Biochemist: The target is an ATP-grasp fold RimK-type domain-containing protein from Candidatus Portnoybacteria.

Target sequence: MNRVIVIGYGALEKAVFWDEPNQGWKCSVCLNTKIQCYKNPPGDLLEFAENVAKKFKAEISFVDVFSTKDGYVLNEINTACSLIIHERISRYNISKKIADYLLSFV

Starting minibinder: MSDDDDVVVLRASPKKLARLRALAARPEDAGGEEDPASSFSAFFPGIEILRGADGKVRLVRLGSDPADEDPEDVRRAERARRRLRRANREAQ

Predicted starting complex, target first:
């Protein structure tokens, strides 16, 4: 399963993640942290997640997407998630990107 | 100038504004290098962004640590949110 972080309706190319299909996202429990950074995420995955965020009018979201033989399928859209594990794994400052977006309105 | 020109675009205490600006000042490649308490999830557990019918952002409200919450800011943000939702409905 893939997780795409979308801020201001733009997917963060450096903050795309994947994990084992049978494990799911259990970051608060941290029993098995097989979350990995997706080094070269496909552009159509990014576009799919951006379109989902636009459809739901989610300014800041984590978009969880299944890759299937028939294309991408939305699993879940999350609007309140911890960034700590994601920033550690990617070494990318997602908090800065959120702050920049919010400050752009001032 | 209309009466709506003074609608607050960003509702946050001075402490939260300072934290927001500090987060924005960090390098893009600094993720995971600092104290976990300096990440967005540790400062702002929830974010609310409201847009007017024209698509412009009219309110940004940041989630609060209860210890840092100023009741007057909460009331101001709630009133602003209600005004925006009413205006959006009437513009339809």
């Amino acid at each position: 399963m893939n997780r795409v972080i979308v801020i201001g309706y733009g997917a963060l190319e450096k903050a795309v993640f994947w994990d084992e299909p049978n494990q799911g996202w259990k970051c608060s429990v941290c029993l098995n942290t097989k979350i990995q950074c997706y080094k070269n995420p496909p552009g159509d995955l990014l576009e799919f997640a951006e379109n989902v965020a636009k459809k739901f009018k989610a300014e800041i979201s984590f978009v969880d997407v299944f890759s299937t033989k028939d294309g991408y399928v939305l699993n879940e859209i999350n609007t309140a998630c911890s960034l700590i594990i994601h920033e550690r794994i990617s070494r990318y400052n997602i908090s800065k990107k959120i702050a920049d977006y919010l400050l752009s309105f001032v | 100038m209309s009466d709506d020109d003074d609608v607050v675009v960003l509702r946050a205490s001075p402490k939260k504004l300072a934290r927001l600006r500090a987060l924005a000042a960090r390098p893009e490649d600094a993720g995971g290098e600092e104290d976990p308490a300096s990440s967005f999830s540790a400062f702002f557990p929830g974010i609310e962004i409201l847009r007017g019918a024209d698509g412009k952002v009219r309110l940004v409200r940041l989630g609060s640590d209860p210890a840092d919450e100023d009741p007057e800011d909460v009331r101001r943000a709630e009133r602003a949110r209600r005004r925006l939702r009413r205006a959006n409905r009437e513009a339809q």

Structural biologist: Every structure and outcome here is a computed prediction, with no experiment behind it.

Biochemist: The starting design is the reference. Its loop residue Phe40 rests against the target's Ser95, Ile98, Ala99 and Leu102, with a backbone hydrogen bond to Ser95. What's F40T likely to do to binding?

Structural biologist: Likely diminish it. Thr40 reaches only the target's Leu83 and Ser95, and binder Ser41 loses its hydrogen bond to Leu83. Threonine is probably too small and polar for this greasy patch.

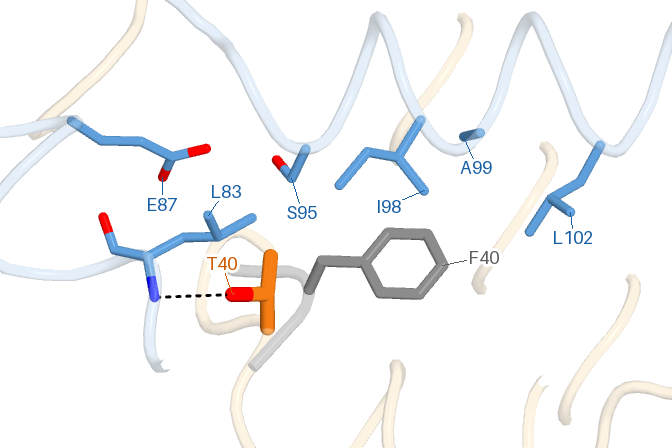
F40T, with the old side chain grey, the new one orange and target residues, including Ser95, Ile98 and Leu102, blue. In every panel, a dashed line is a polar contact in that particular model; the discussion ignores those that don't recur across predictions.

Biochemist: The binder's Leu84, in its second helix, makes no lasting target contact. Is complex formation favoured or disfavoured by L84I?

Structural biologist: Favoured, in the prediction, so this becomes the reference. The isoleucine stays off the target too, although binder Val60 now meets target Phe105. Any benefit is presumably indirect.

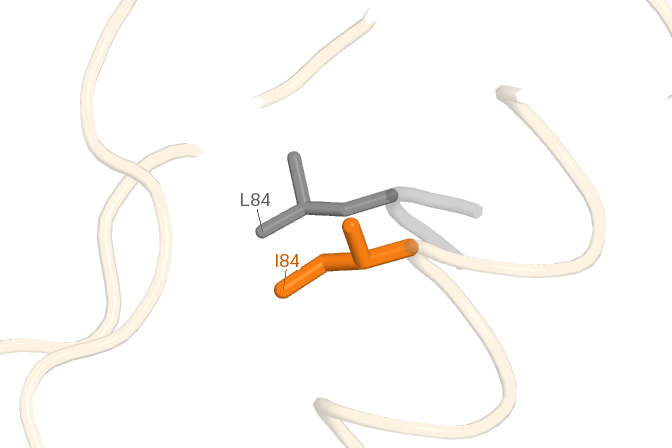
L84I, with no target residue near enough to show.

Biochemist: The next mutant combines A37E, S39D and the reversion I84L. Of these binder residues, only loop residue Ser39 touches the target, at the target's own Ile84. Would binding be unaffected?

Structural biologist: No, predicted binding drops. Asp39 meets target Ser82 and Ile84, while Glu37 and Leu84 find no steady partner. Backbone hydrogen bonds from binder Gly31 to Arg91 and Phe40 to Ser95 disappear. The loop may be disturbed, but the reversion could also contribute.

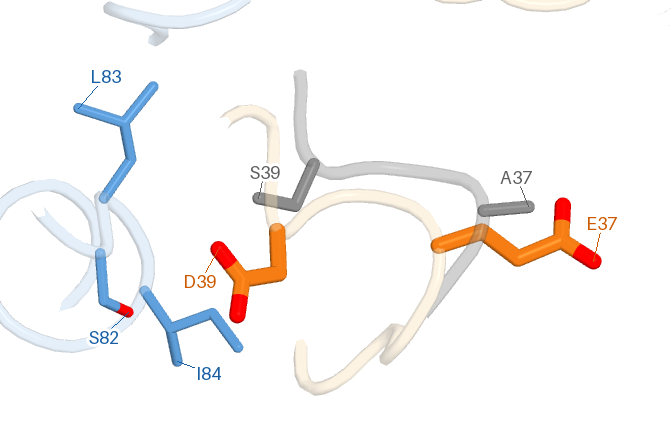
S39D and A37E near target Ser82, Leu83 and Ile84, with the old binder overlaid on the new pose.

Biochemist: Binder Phe43 is a loop residue with no steady target contact. Would the F43V mutant outcompete the reference?

Structural biologist: Plausibly not; the predictions look evenly matched, and the reference stays. Val43 is also off the interface, so the ring seems dispensable. A salt bridge appears between binder Glu34 and target Arg88, without evident benefit.

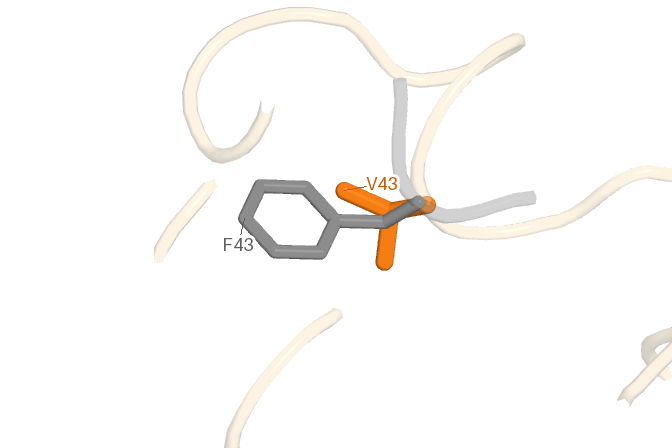
F43V, with no target residue close enough to draw.

Biochemist: Binder Val9, in a loop, leans on the target's terminal Val106. What's V9A likely to do to binding?

Structural biologist: Likely enhance it, and we carry it forward. Ala9 gives up that contact and gains none, so the contacts don't explain the improvement.

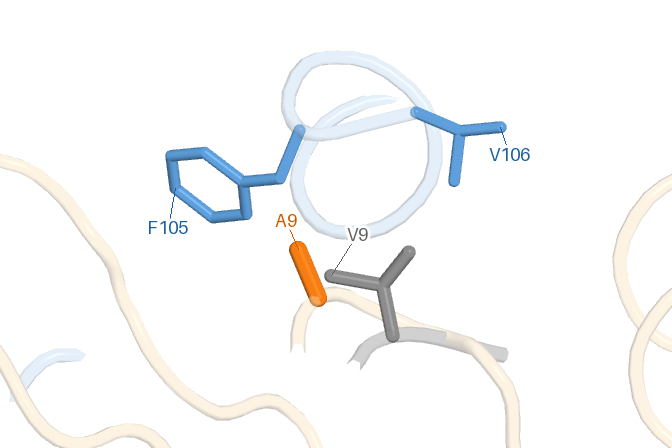
V9A beside target Phe105 and Val106.

Biochemist: Binder Phe40 now lies against target Ser95, Ile98 and Leu102, still hydrogen-bonding to Ser95. Does F40N favour or disfavour the complex?

Structural biologist: The model disfavours it. Asn40 only grazes target Leu83 and Glu87, and binder Gly32 and Ser41 lose their hydrogen bonds to those residues' backbones. As with threonine, a small polar group seems a poor match for this hydrophobic surface.

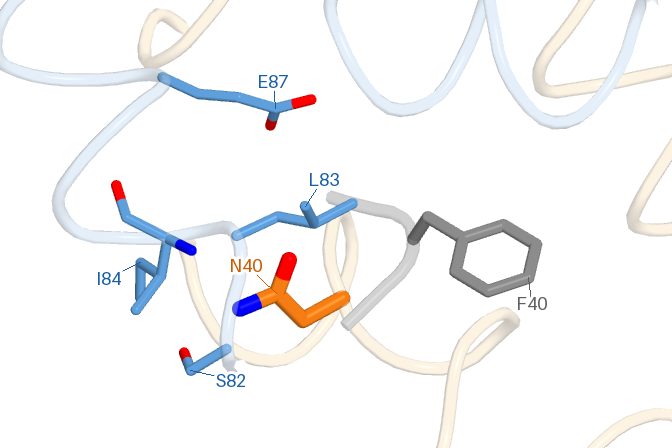
F40N near target Leu83, Ile84 and Glu87, with the old binder overlaid on the new pose.

Biochemist: In the binder's loops, Asp29 brushes target Arg91 and Ser41 hydrogen-bonds to Leu83's backbone. Ile49, on its first strand, contacts target Glu59 and Leu102. Would D29K, S41T and I49L together leave binding unaffected?

Structural biologist: No, predicted binding falls sharply, with no reliable placement of the binder. Lysine might repel Arg91, or the altered shapes might fit badly, but I can't separate these effects.

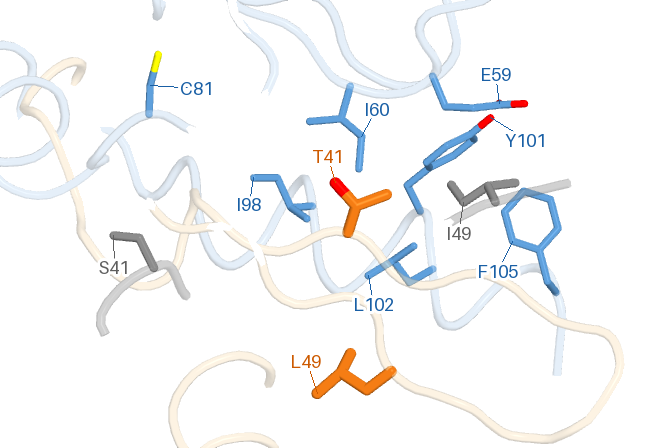
S41T and I49L overlaid on the earlier pose, near target Glu59, Cys81 and Leu102.

Biochemist: The binder's loop residue Leu10 sits against target Val106. Would L10H outcompete the reference?

Structural biologist: No, it's predicted to lose by a wide margin. His10 holds no steady contact, and a new one between binder Ile49 and target Phe105 doesn't compensate. A polar ring probably suits the target's hydrophobic tail less well than leucine.

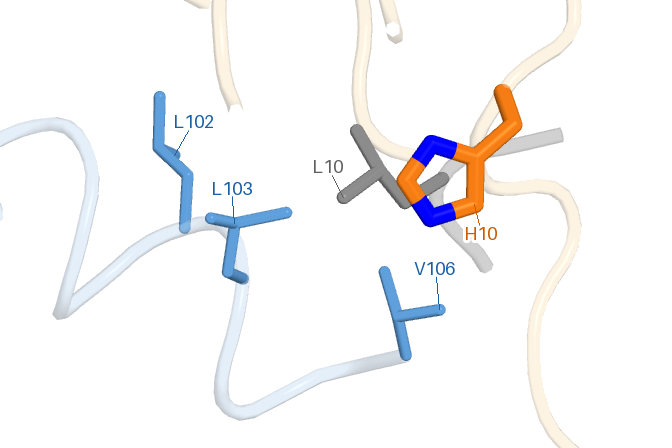
L10H beside target Leu102, Leu103 and Val106.

Biochemist: On the binder's first helix, Leu20 contacts target Ala99, Leu102 and Leu103, and Arg21 lies along Leu103. Phe40 sits by Ser95, Ile98 and Leu102. What are L20W, R21L and F40I likely to do together?

Structural biologist: Likely diminish binding severely. No convincing complex emerges. Tryptophan could be too bulky where the helices meet, though no mutation can be singled out.

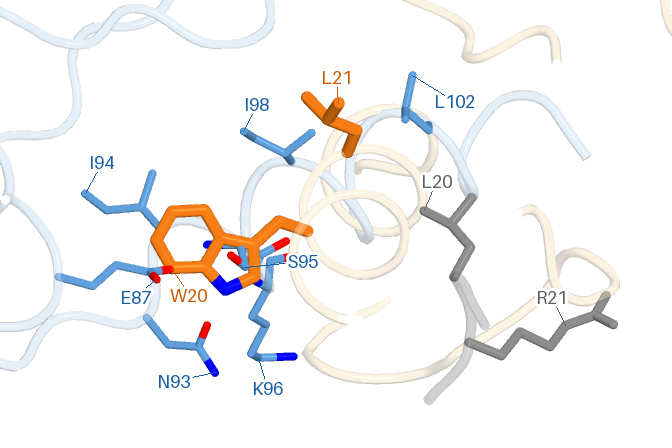
L20W and R21L overlaid on the earlier pose, near target Lys96, Ile98 and Leu102.

Biochemist: Arg51, on the binder's first strand, forms a salt bridge with target Glu59 and a hydrogen bond to Tyr101. Is complex formation favoured or disfavoured by R51E?

Structural biologist: Strongly disfavoured, by prediction. Glu51 loses both partners and the binder shifts, pulling its Ile47 off target Leu102 and Ile49 off Glu59. Replacing attraction to Glu59 with repulsion is the likely cause.

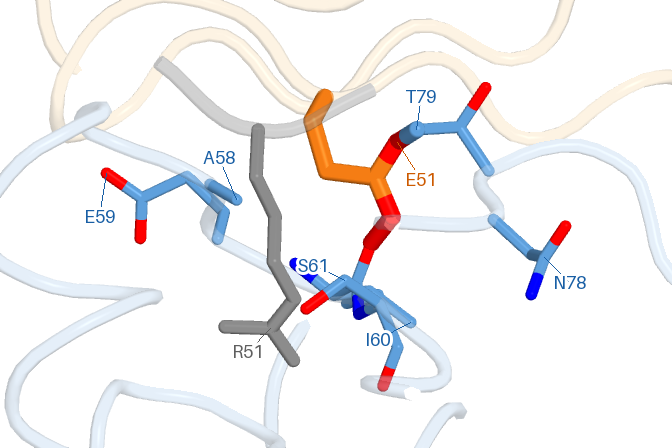
R51E near target Glu59 and Ile60, with the old binder overlaid on the new pose.

Biochemist: Now take R51Y at that same site, with L23I and S39Y. Binder Leu23, in the first helix, skims target Asn93, Lys96 and Ala99; Ser39 skims Leu83, Ile84, Glu87 and Ser95. Is binding unaffected?

Structural biologist: No, a large drop is expected. Ile23 settles against target Ser95 and Ala99, while Tyr39 has no steady partner. Tyr51 hydrogen-bonds to target Glu59 and Lys57's backbone, but the salt bridge is gone. That fits a need for positive charge, although the other mutations may share the blame.

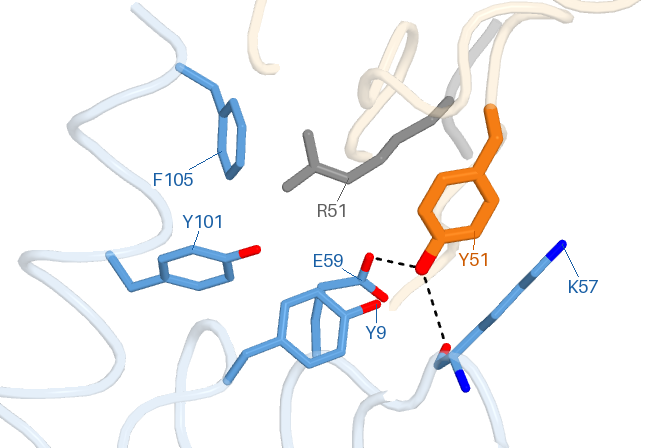
R51Y among target Lys57, Glu59 and Tyr101.

Biochemist: What about S39R alone, at that lightly touching loop position? Would it outcompete the reference?

Structural biologist: No, plausibly it would lose in predicted binding. Arg39 lies against target Ile84, and some contacts appear elsewhere, but binder Ser41 loses its hydrogen bond to Leu83. Perhaps the loop sits best with a small, neutral residue here.

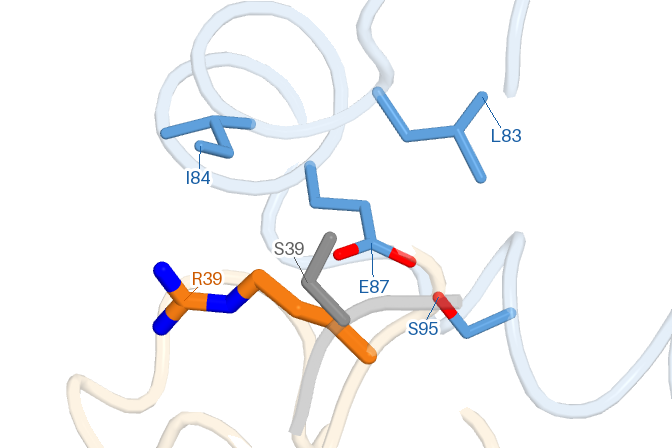
S39R near target Leu83, Ile84 and Glu87.

Biochemist: Binder Glu28 contacts target Tyr92 and Lys96, pairs backbones with Asn93 and forms a salt bridge with Lys97. In the same loop, Asp29 brushes target Arg91, and Ser38 brushes Glu87 and Ser95. What are E28L, D29R and S38A likely to do?

Structural biologist: Likely diminish binding greatly. Leu28 touches target Arg91, Tyr92 and Asn93 but loses the salt bridge and backbone pairing. Arg29 has no steady contact, and Ala38 just grazes Ser95. Binder Pro27 and Gly31 also lose backbone hydrogen bonds. Removing acidic residues beside this basic stretch of target may unseat the loop.

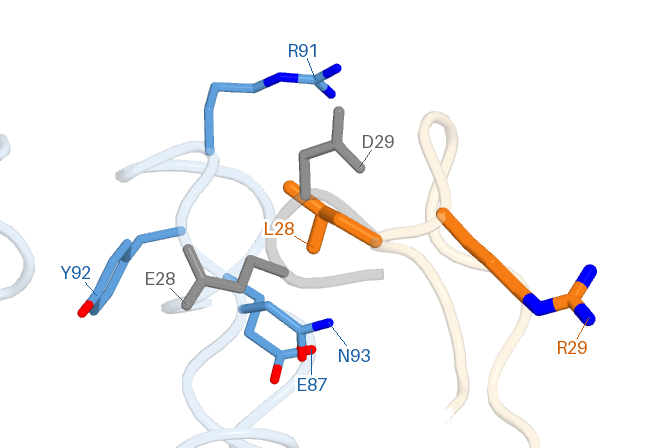
E28L and D29R near target Arg91, Tyr92 and Asn93, with the old binder overlaid on the new pose.

Biochemist: Next come K15A, F40I and F43V. Binder Lys15, in the first helix, and Phe43 have no lasting target contacts; Phe40 touches Ser95, Ile98 and Leu102. Is the complex favoured or disfavoured?

Structural biologist: Favoured in the model, making this the reference. Ile40 keeps the backbone hydrogen bond to target Ser95 and nestles against Ser95, Ile98 and Ala99, while Ala15 and Val43 stay off the target. Binder Ile49 gains Tyr101 and Phe105, and Glu34 pairs with Arg88, though binder Gly31 and Ile47 let go of Arg91 and Ile60. Position 40 apparently needn't be aromatic. F43V alone was neutral earlier, but the credit here belongs to the combination.

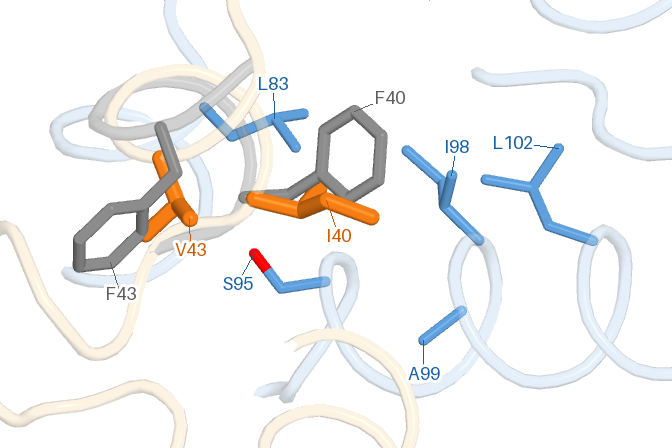
F40I and F43V, with target Ser95, Ile98 and Ala99 among the residues shown.

Biochemist: Binder Ala24, in the first helix, touches target Ala99 and hydrogen-bonds through its backbone to Lys96. On the strand, Ile47 contacts target Leu102, and Ile49 contacts Glu59, Tyr101, Leu102 and Phe105. Would A24L, I47L and I49E leave binding unaffected?

Structural biologist: No, predicted binding drops steeply, leaving no trustworthy pose. Glu49 would put negative charge beside Glu59 and hydrophobic residues, and Leu24 might crowd the target's helix. Neither explanation is tested alone.

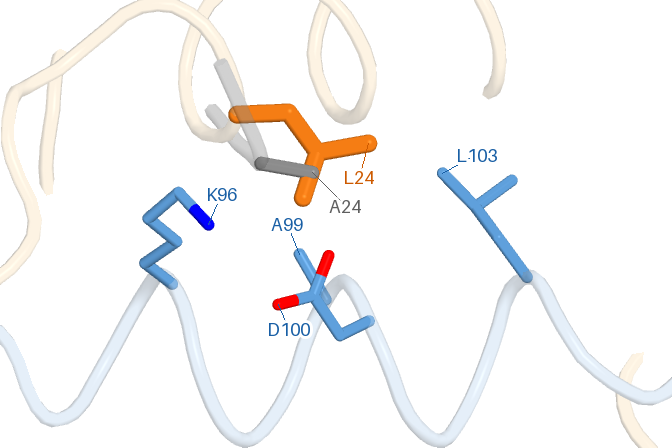
A24L near target Lys96, Ala99, Asp100 and Leu103.

Biochemist: In the binder's loop, Ala37 has no steady contact, Ile40 sits against target Ser95, Ile98 and Ala99, and Ser41 hydrogen-bonds to Leu83. Would a mutant with A37D, I40L and S41A outcompete the reference?

Structural biologist: No, it's expected to lose badly. Leu40 moves to target Ile60 and Thr79, and binder Phe44 takes its place at Ser95 and Ile98. Asp37 and Ala41 merely brush target Ser82 and Thr79, respectively. Losing serine's hydroxyl or changing the branching at 40 might rearrange the loop.

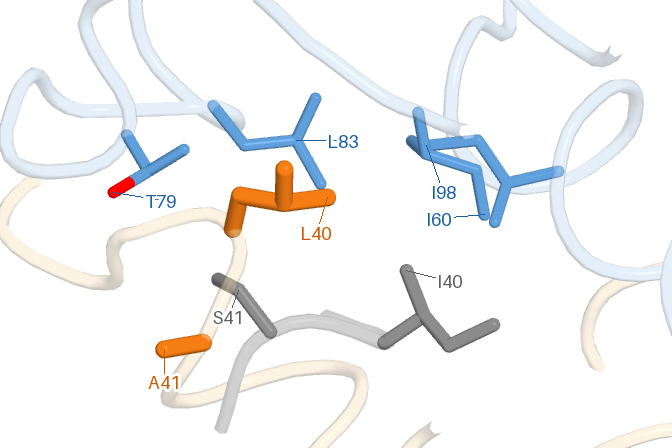
I40L and S41A near target Ile60, Thr79 and Leu83, with the old binder overlaid on the new pose.

Biochemist: Binder Leu17, in the first helix, skims target Leu103 and Val106. Loop residue Pro27 hydrogen-bonds through its backbone to Asn93, and Arg51 holds Glu59 and Tyr101. What are L17M, P27W and R51N likely to do?

Structural biologist: Likely diminish binding drastically; the binder can't be placed with confidence. Asparagine lacks arginine's charge and reach, and removing proline could loosen the loop. Either might contribute.

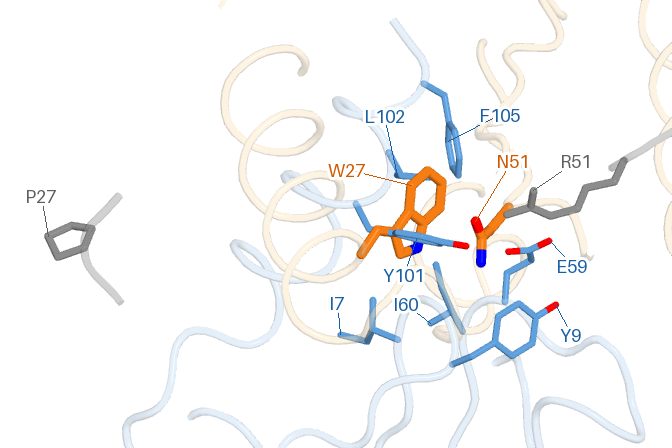
R51N and P27W overlaid on the earlier pose, with target Glu59 and Tyr101 among the residues shown.

Biochemist: Binder Arg21 lies along target Leu103. Is complex formation favoured or disfavoured by R21W?

Structural biologist: Heavily disfavoured in the prediction, with no dependable pose to inspect. Arginine can lay its flexible stem on leucine while keeping its charge in water, which a hydrophobic replacement can't mimic. That fits the earlier mutant containing R21L, but remains an inference.

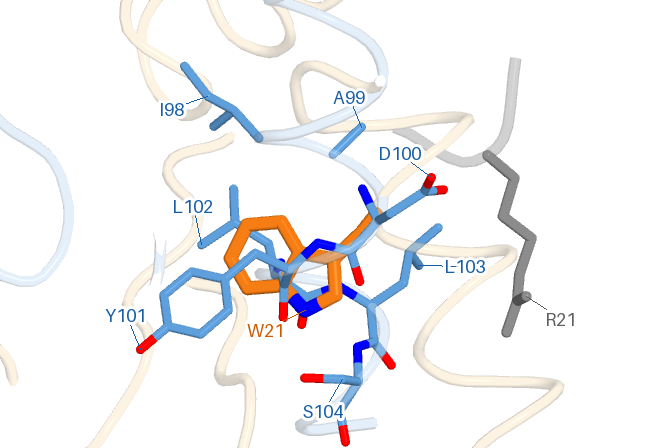
R21W overlaid on the earlier pose, near target Ala99, Asp100 and Leu103.

Biochemist: Which design comes out best overall?

Structural biologist: The one carrying V9A, K15A, F40I, F43V and L84I. Its predicted binding is far better than the starting design's, and its interface is modelled with confidence.

Final sequence: MSDDDDVVALRASPAKLARLRALAARPEDAGGEEDPASSISAVFPGIEILRGADGKVRLVRLGSDPADEDPEDVRRAERARRRIRRANREAQ

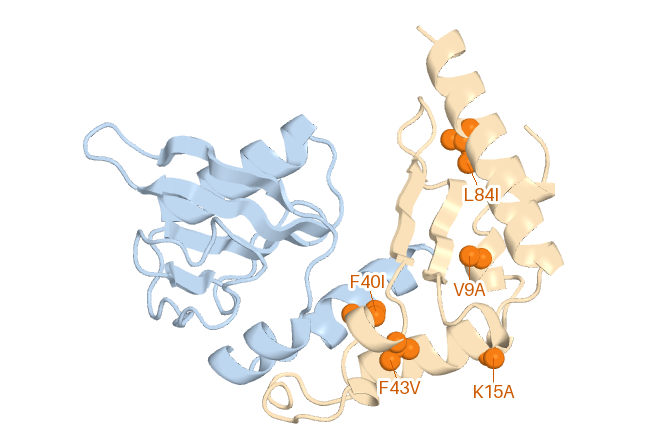
The final complex, with the target pale blue, the binder pale orange and side chains that differ from the start as orange spheres.

Biochemist: So what does this target want from a binder?

Structural biologist: The predictions favour hydrophobic cover for the target's last helix and tail, from Ile98 to Val106. The binder supplies it with Leu10, Leu20, a small Ala24, Ile or Phe at 40, Ile47, Ile49, Val57 and Val60, plus the stem of Arg21.

Around that, they favour complementary charges: binder Arg51 with target Glu59, Glu28 with Lys97 and, less certainly, Glu34 with Arg88. The binder's loop should keep its hydrogen bonds to target Leu83, Asn93 and Ser95, with serine at 39 and 41.

They argue against small polar residues at binder position 40, histidine at 10, tryptophan at 21, arginine at 39 and an acid at 51. Warnings against bulk at 20 or 24, an acid at 49 and losing the acids at 28 and 29 are more tentative, since those mutations only appear in combinations.